# Mutating a minibinder against a Streptomyces acyl carrier protein

The target is an acyl carrier protein from Streptomyces.

Target sequence: MPHYRAKEDHREMQPMSDCYEALAYQLTHSFSIPRKKITPSATLDDVGLDSLGVVELFLSLQEIWGIPLDEGQVTPSLTIAQTATLIEKQLTAARGDTAP

Starting binder: SEEETARRIAQLEEYVVLLEDIEAGAEELVARDPGSSERRRLLRTVRTVKRGTKKKLRLAQRGELSEQGRKQVVNAVNKLIRVFERYVREAQQ

Predicted complex (target, then binder):
């Protein structure tokens, strides 16, 4: 992995190498969504989340990881894979960066 | 049932009142540390939950709220309370 080392490799301690899997787990357990509906290309809206559901999802993840997460960049039109990517960016930023 | 619908309305009405109290508390947290992006995010999240809860309440009043919609409110509000109480506890340190 060609990774720059400015200020260090803060991604070494990535707690969720499978943010997608964590999302899928929360969607099945907290939202009772059938596992068969959870695919990388499905949108949050496809599985029944509106803006309130997105907030609930992010509050759940925040509690589990103990790291503040901001749902303001997430709309129900994002896919589950895209949502996982945005969460990974926030986890990386919270670990070793002062930028949002 | 109509009894279940009435209970859903009453429950959501109580949550709206509670969310108004939480919002006031979050506003106070922000005022005490205006530079805290985490506290401003909390306040925005509280306002989103309040708005969403009022929307579900309107659906419930029209007999149009699904059980899934009610559960979303209950779960979101309960999780928000836990997060909010943590911020309050930290501010008392």
């Amino acid at each position: 992995m060609p990774h720059y080392r400015a200020k260090e490799d803060h991604r070494e301690m990535q707690p969720m190498s499978d943010c997608y899997e964590a999302l899928a787990y929360q969607l099945t357990h907290s939202f009772s969504i059938p596992r068969k509906k959870i695919t990388p290309s499905a949108t949050l809206d496809d599985v029944g989340l509106d803006s309130l559901g997105v907030v609930e999802l992010f509050l759940s993840l925040q509690e589990i990881w103990g790291i503040p997460l901001d749902e303001g960049q997430v709309t129900p039109s994002l896919t589950i894979a895209q949502t996982a990517t945005l969460i990974e960016k926030q986890l990386t930023a919270a670990r070793g960066d002062t930028a949002p | 049932s109509e009894e279940e619908t009435a209970r859903r309305i009453a429950q959501l009405e109580e949550y709206v009142v509670l969310l108004e109290d939480i919002e006031a508390g979050a506003e106070e947290l922000v005022a005490r540390d205006p530079g805290s992006s985490e506290r401003r995010r909390l306040l925005r999240t509280v306002r989103t939950v309040k708005r969403g809860t009022k929307k579900k309440l309107r659906l419930a009043q029209r007999g149009e709220l699904s059980e899934q919609g009610r559960k979303q409110v209950v779960n979101a509000v309960n999780k928000l309370i836990r997060v909010f109480e943590r911020y309050v506890r930290e501010a008392q340190q």

Every structure and every change in binding described here comes from computation, not from measurement.

## 1. N75V

In the starting design, our first template, N75 on helix 3 lies against the target's E56 and hydrogen-bonds to it. With valine here, the prediction is a much worse binder, so the template stands.

V75 still touches E56 but has no side-chain donor to offer it. A greasy group beside a carboxylate may be part of the cost, as may valine's modest helix propensity.

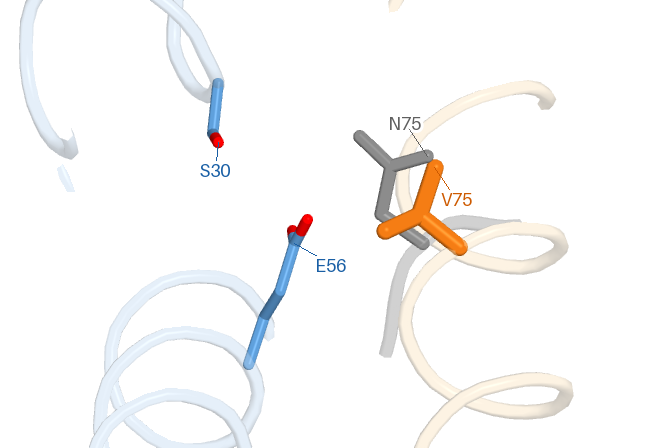
N75V near target S30 and E56, with the old side chain in gray, the new one in orange and target residues in blue. Here and below, any dashes link polar atoms that lie close in one sampled model; a bond that most other predictions lack is treated as absent in the text.

## 2. V83T

Farther along helix 3, V83 only grazes the target's L59. The computed effect of V83T on binding is favorable, and this variant becomes the template.

T83 rests properly against L59. Threonine is nearly the same shape as valine, so I suspect a small adjustment in seating. The N75 hydrogen bond to E56 disappears despite the gain, which suggests that its loss alone does not explain the previous variant.

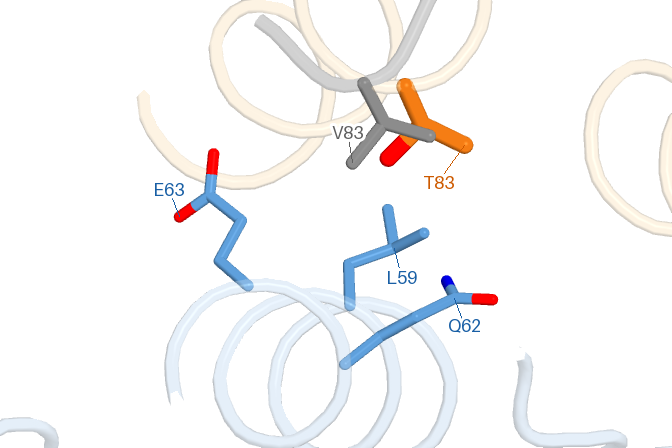
V83T with target L59, Q62 and E63.

## 3. R41K

R41, on helix 2, leans on D70 in a target loop. In the modelling, the binder bearing R41K performs like the template, which keeps its arginine.

K41 touches the neighboring L69 instead. Both side chains are long and positive, and that may be enough next to this acidic loop.

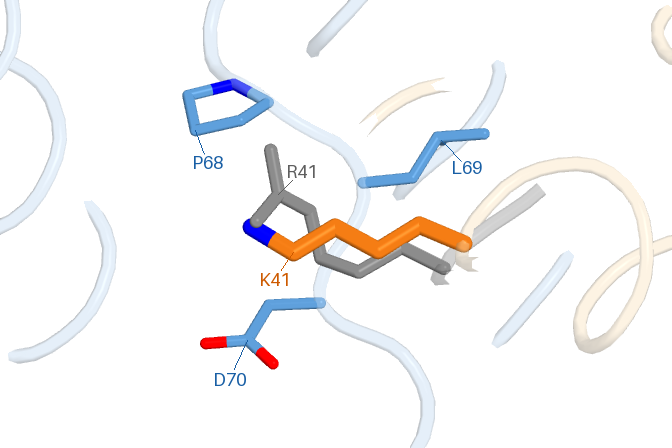
R41K with target P68, L69 and D70.

## 4. E38K

About a turn earlier on helix 2, E38 sits against the target's P68. E38K weakens predicted binding and is not kept.

The lysine makes no persistent contact with the target. Losing the proline contact may matter, and the added positive charge could also disturb the binder's own nearby arginines. Evidently an acidic target does not reward a lysine just anywhere.

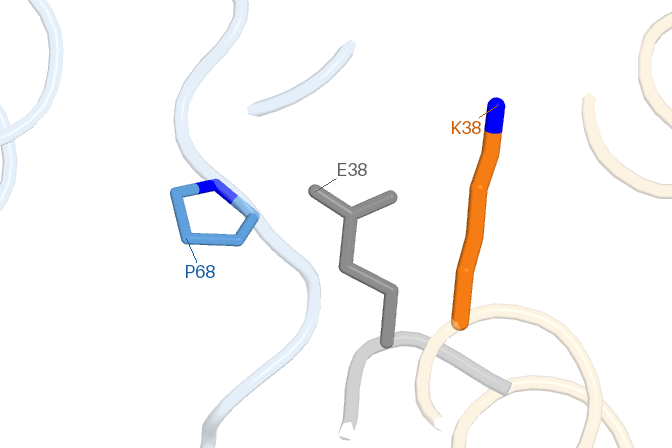
E38K with target P68.

## 5. K79E

K79 on helix 3 lies along the target's E56, L59 and S60, forming a salt bridge to E56 and a hydrogen bond to S60. It would seem that K79E leaves predicted affinity far lower, and the template is unchanged.

The variant has no reliably modelled binding position. The likely cause is that the mutation removes a well-matched amine and aims a carboxylate at E56, turning attraction into repulsion.

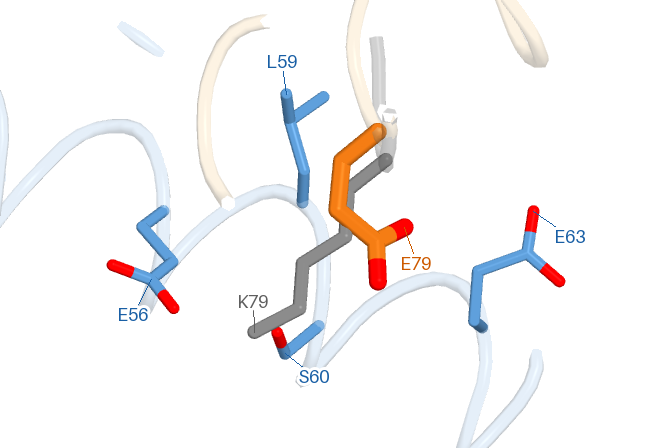
K79E with target E56, L59, S60 and E63.

## 6. Y87N

Y87, late in helix 3, just brushes the target's P68. Y87N is probably a neutral change, going by the prediction, and the tyrosine stays.

N87 has no lasting contact with the target. Since removing a whole aromatic ring makes so little difference, I take this position to be peripheral.

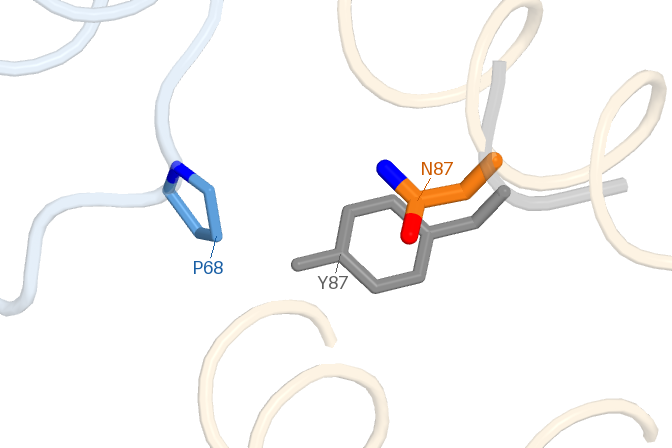
Y87N with target P68.

## 7. V49K

V49 on helix 2 nestles against L52 and V55, a hydrophobic patch on a target helix. The predicted effect of V49K is severely detrimental, so we keep the template.

The complex can no longer be modelled with confidence. Presumably lysine is too long for the space, and burying its charge against leucine and valine would mean shedding water with little in return.

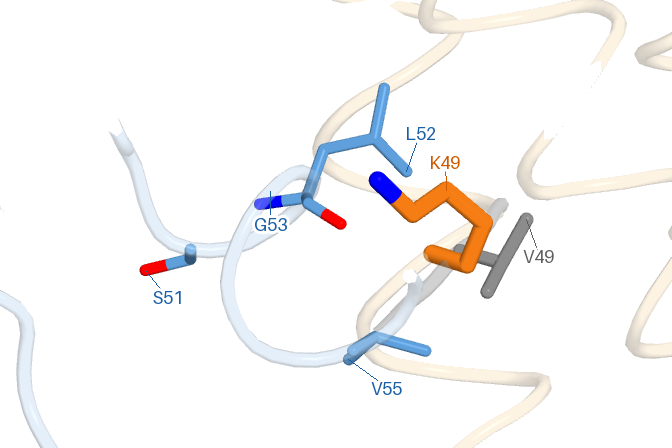
V49K, superimposed on the earlier design's pose, with target S51, L52, G53 and V55.

## 8. K56G

The binder's K56, on helix 2, forms a salt bridge with the target's D50 and lies against L52. The binder bearing K56G is predicted to underperform the template by a wide margin and is dropped.

Again, no convincing docked arrangement emerges. Glycine gives up both the charge and the aliphatic stem, and it tends to loosen a helix. Any of these could contribute, and this mutation cannot separate them.

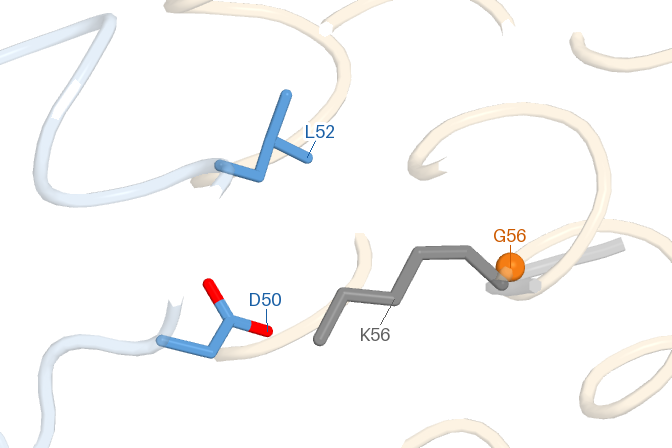
K56G, superimposed on the earlier design's pose, with target D50 and L52.

## 9. T83W

Back on helix 3, T83 rests against the target's L59. T83W leaves computed binding essentially unchanged, so threonine remains.

The tryptophan keeps L59 and reaches Q62, while the binder's V49 loses touch with the target's V55. There appears to be room for bulk, though the new contact may be offset by the lost one. Both residues that make firm contact with L59 fare better than the valine that grazed it.

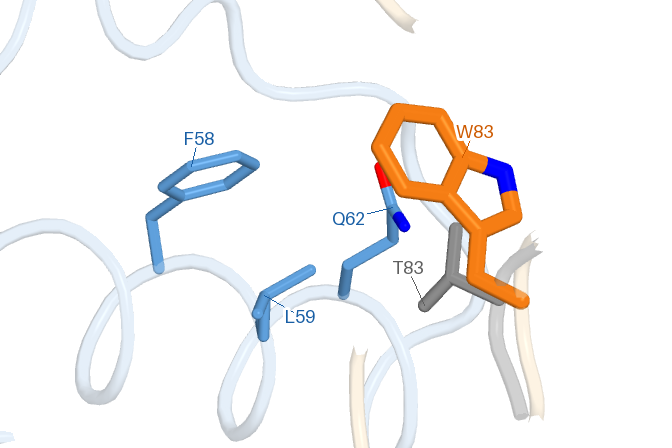
T83W with target F58, L59 and Q62.

## 10. Q72R

Q72, early in helix 3, makes only glancing contact with the target's L52 and E56. It would seem from the calculation that Q72R leaves affinity higher, and it joins V83T in the template.

R72 forms a salt bridge with E56, lies against F31 and hydrogen-bonds to the backbone of S30. Arginine's reach and its flat, donor-rich guanidinium probably suit a spot where an acid, an aromatic ring and a backbone carbonyl are all available.

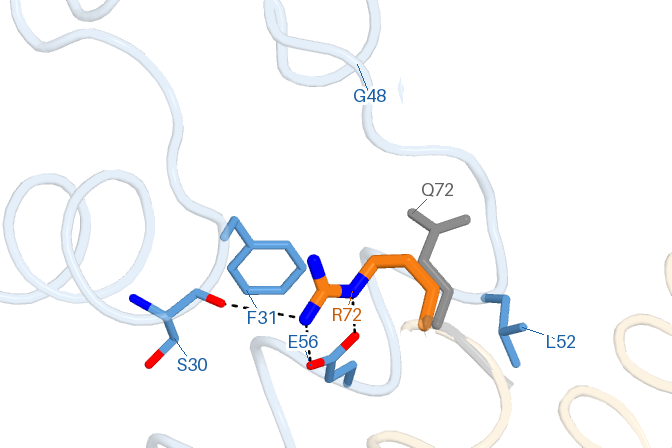
Q72R with target S30, F31, G48, L52 and E56.

## 11. T45M

T45 on helix 2 hydrogen-bonds to the target's E71. T45M is probably a better binder, by prediction, and is carried forward as the new template.

M45 gives up the hydrogen bond but still touches E71, and it extends to V55 and L59. Covering that hydrophobic surface is the likely benefit, although the surroundings also shift. The binder's R44 gains a salt bridge to E71 and its T48 meets S51. Meanwhile its V49 and V73 lose contact with L52, and K79 no longer lies against S60, though their hydrogen bond survives.

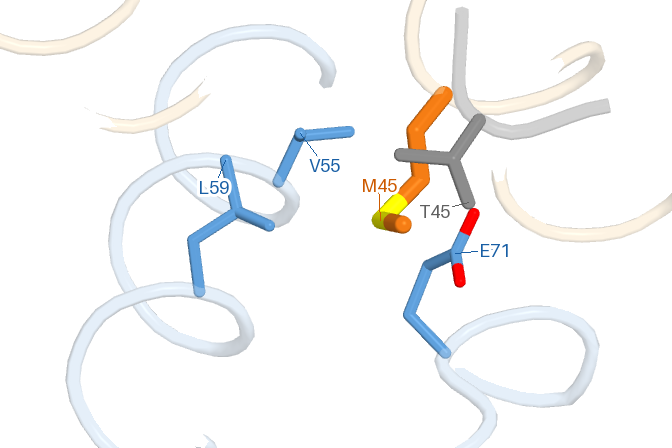
T45M with target V55, L59 and E71.

## 12. R41M

In this template, R41 both touches the target's D70 and forms a salt bridge with it. The effect of R41M on modelled binding is detrimental, and the arginine is retained.

M41 contacts L69 and D70, and the binder's M45 and Y87 also pick up L69. However, methionine cannot make the salt bridge, R44 loses its own to D70 and E71, and M45 leaves E71. Since lysine was tolerated on an earlier template, positive charge seems to be what counts at position 41.

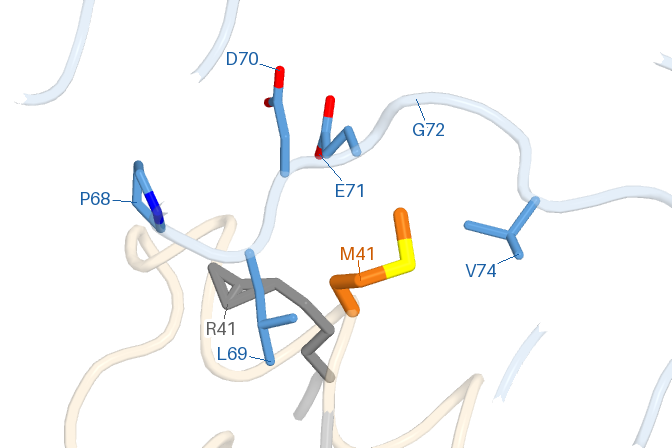
R41M with target P68, L69, D70, E71, G72 and V74.

## 13. R44E

R44 on helix 2 forms salt bridges with the target's D70 and E71. The binder bearing R44E is predicted to perform like the template, and the mutation is not adopted.

E44 has no stable partner on the target. The binder's S37 now touches and hydrogen-bonds to D70, while E38 leaves P68 and comes close to the like charge of D70. M45 loses L59 and E71. The S37 bond may compensate somewhat, but the contacts do not really explain so mild a result.

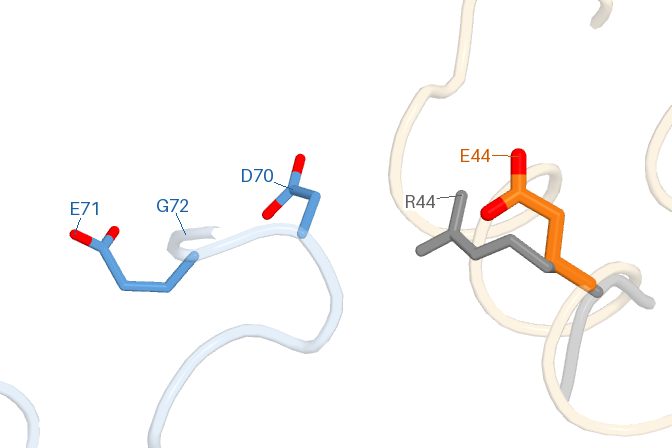
R44E with target D70, E71 and G72.

## 14. Q68R

Q68, near the start of helix 3, hydrogen-bonds to the backbone of the target's F31. Q68R leaves predicted binding about the same, so the template keeps glutamine.

R68 bonds to the same backbone. Either side chain can serve as the donor, and the extra charge finds no salt bridge, which probably explains the tie.

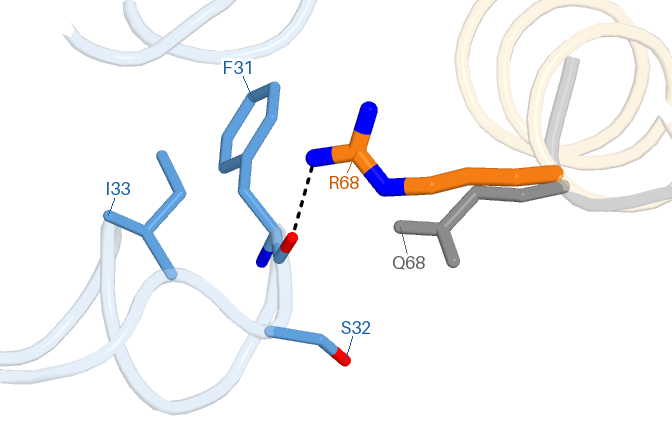
Q68R with target F31, S32 and I33.

## 15. L80P

L80, in the middle of helix 3, sits against the target's L59. It would seem that L80P leaves computed affinity lower, and it is set aside.

P80 still touches L59, but other contacts rearrange. The binder's V49 and V77 gain L52, and K79 forms a salt bridge to E63. In exchange, A76 loses L52, K79 no longer lies along E56, and E38 loses P68. Proline lacks the amide hydrogen a helix needs, so distortion of helix 3 is a plausible cause.

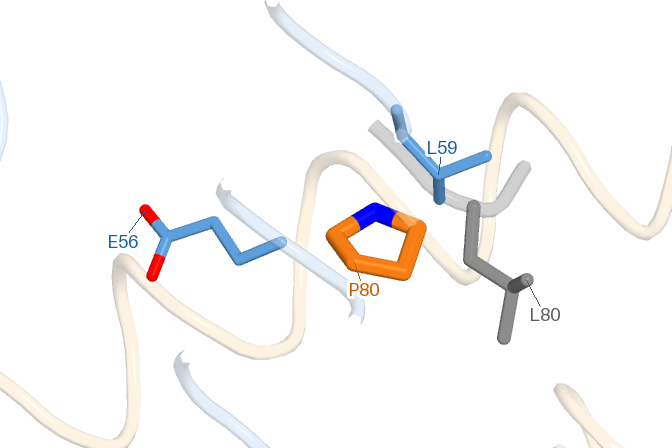
L80P with target E56 and L59.

## 16. K79E

This mutation returns on a template that now has R72 and M45. K79 still lies along the target's E56 and L59, with its salt bridge to E56 and hydrogen bond to S60. The prediction for K79E is a far worse binder, and the lysine stays.

As before, the modelling yields no trustworthy complex. Even with R72 also engaging E56 in the template, an acid at position 79 appears to be more than the interface can absorb.

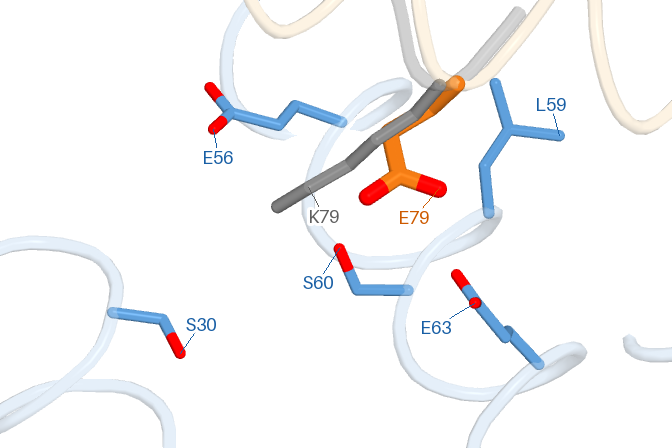
K79E with target S30, E56, L59, S60 and E63.

## 17. L80F

Here L80, the helix 3 leucine that meets the target's L59, is replaced by an aromatic residue. The predicted effect of L80F is detrimental, so the template holds.

F80 keeps the L59 contact. The binder's V49 and V73 regain L52, and K79 settles against S60, but the K79–E56 and R44–E71 salt bridges are lost, as is the E38 contact with P68. The ring may nudge the helices out of position. With both proline and phenylalanine, merely touching L59 is not enough, and leucine's shape probably helps keep K79 seated on E56.

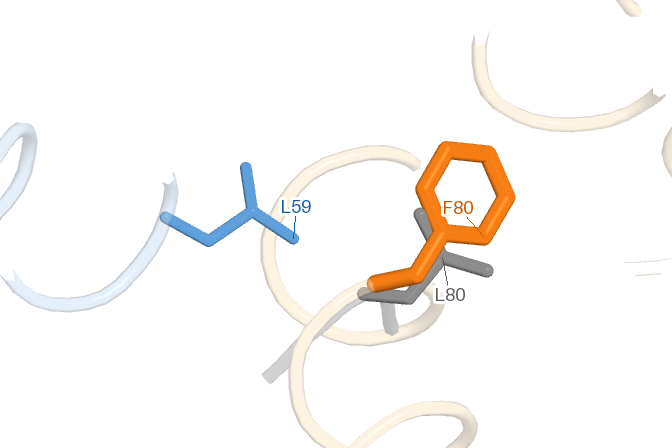
L80F with target L59.

## The final design

The best design overall carries V83T, Q72R and T45M. It is predicted to bind far better than the starting design, and its interface is modelled with confidence.

Final sequence: SEEETARRIAQLEEYVVLLEDIEAGAEELVARDPGSSERRRLLRMVRTVKRGTKKKLRLAQRGELSEQGRKRVVNAVNKLIRTFERYVREAQQ

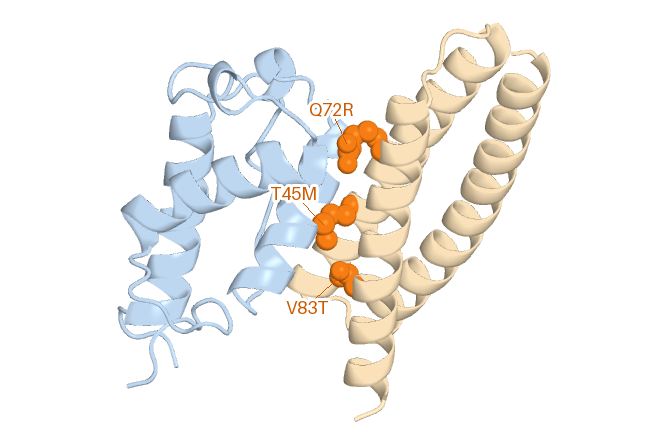
The whole final complex, with the target in pale blue, the binder in pale orange and side chains that differ from the start as orange spheres.

## What this target wants from a binder

The predictions favor covering the target's hydrophobic L52, V55 and L59 with well-fitted, uncharged side chains. On the binder, that means a long, flexible methionine at 45, a compact valine at 49 and leucine at 80, with T48 and A76 alongside. Position 83 should reach L59, and threonine does as well there as tryptophan.

Around this patch, they favor positive charges with specific acidic partners: K79 and R72 for the target's E56, K56 for D50, and arginine or lysine at 41 by the D70 loop. R82 also pairs with E63, though it is never varied. Binder position 68 accepts either hydrogen-bond donor tried, while R44 and Y87 look replaceable.

The mutations to avoid, by these predictions, are above all an acid at 79, lysine at 49, glycine at 56 and valine in place of N75. Proline or phenylalanine at 80, methionine at 41 and lysine at 38 carry smaller but clear penalties.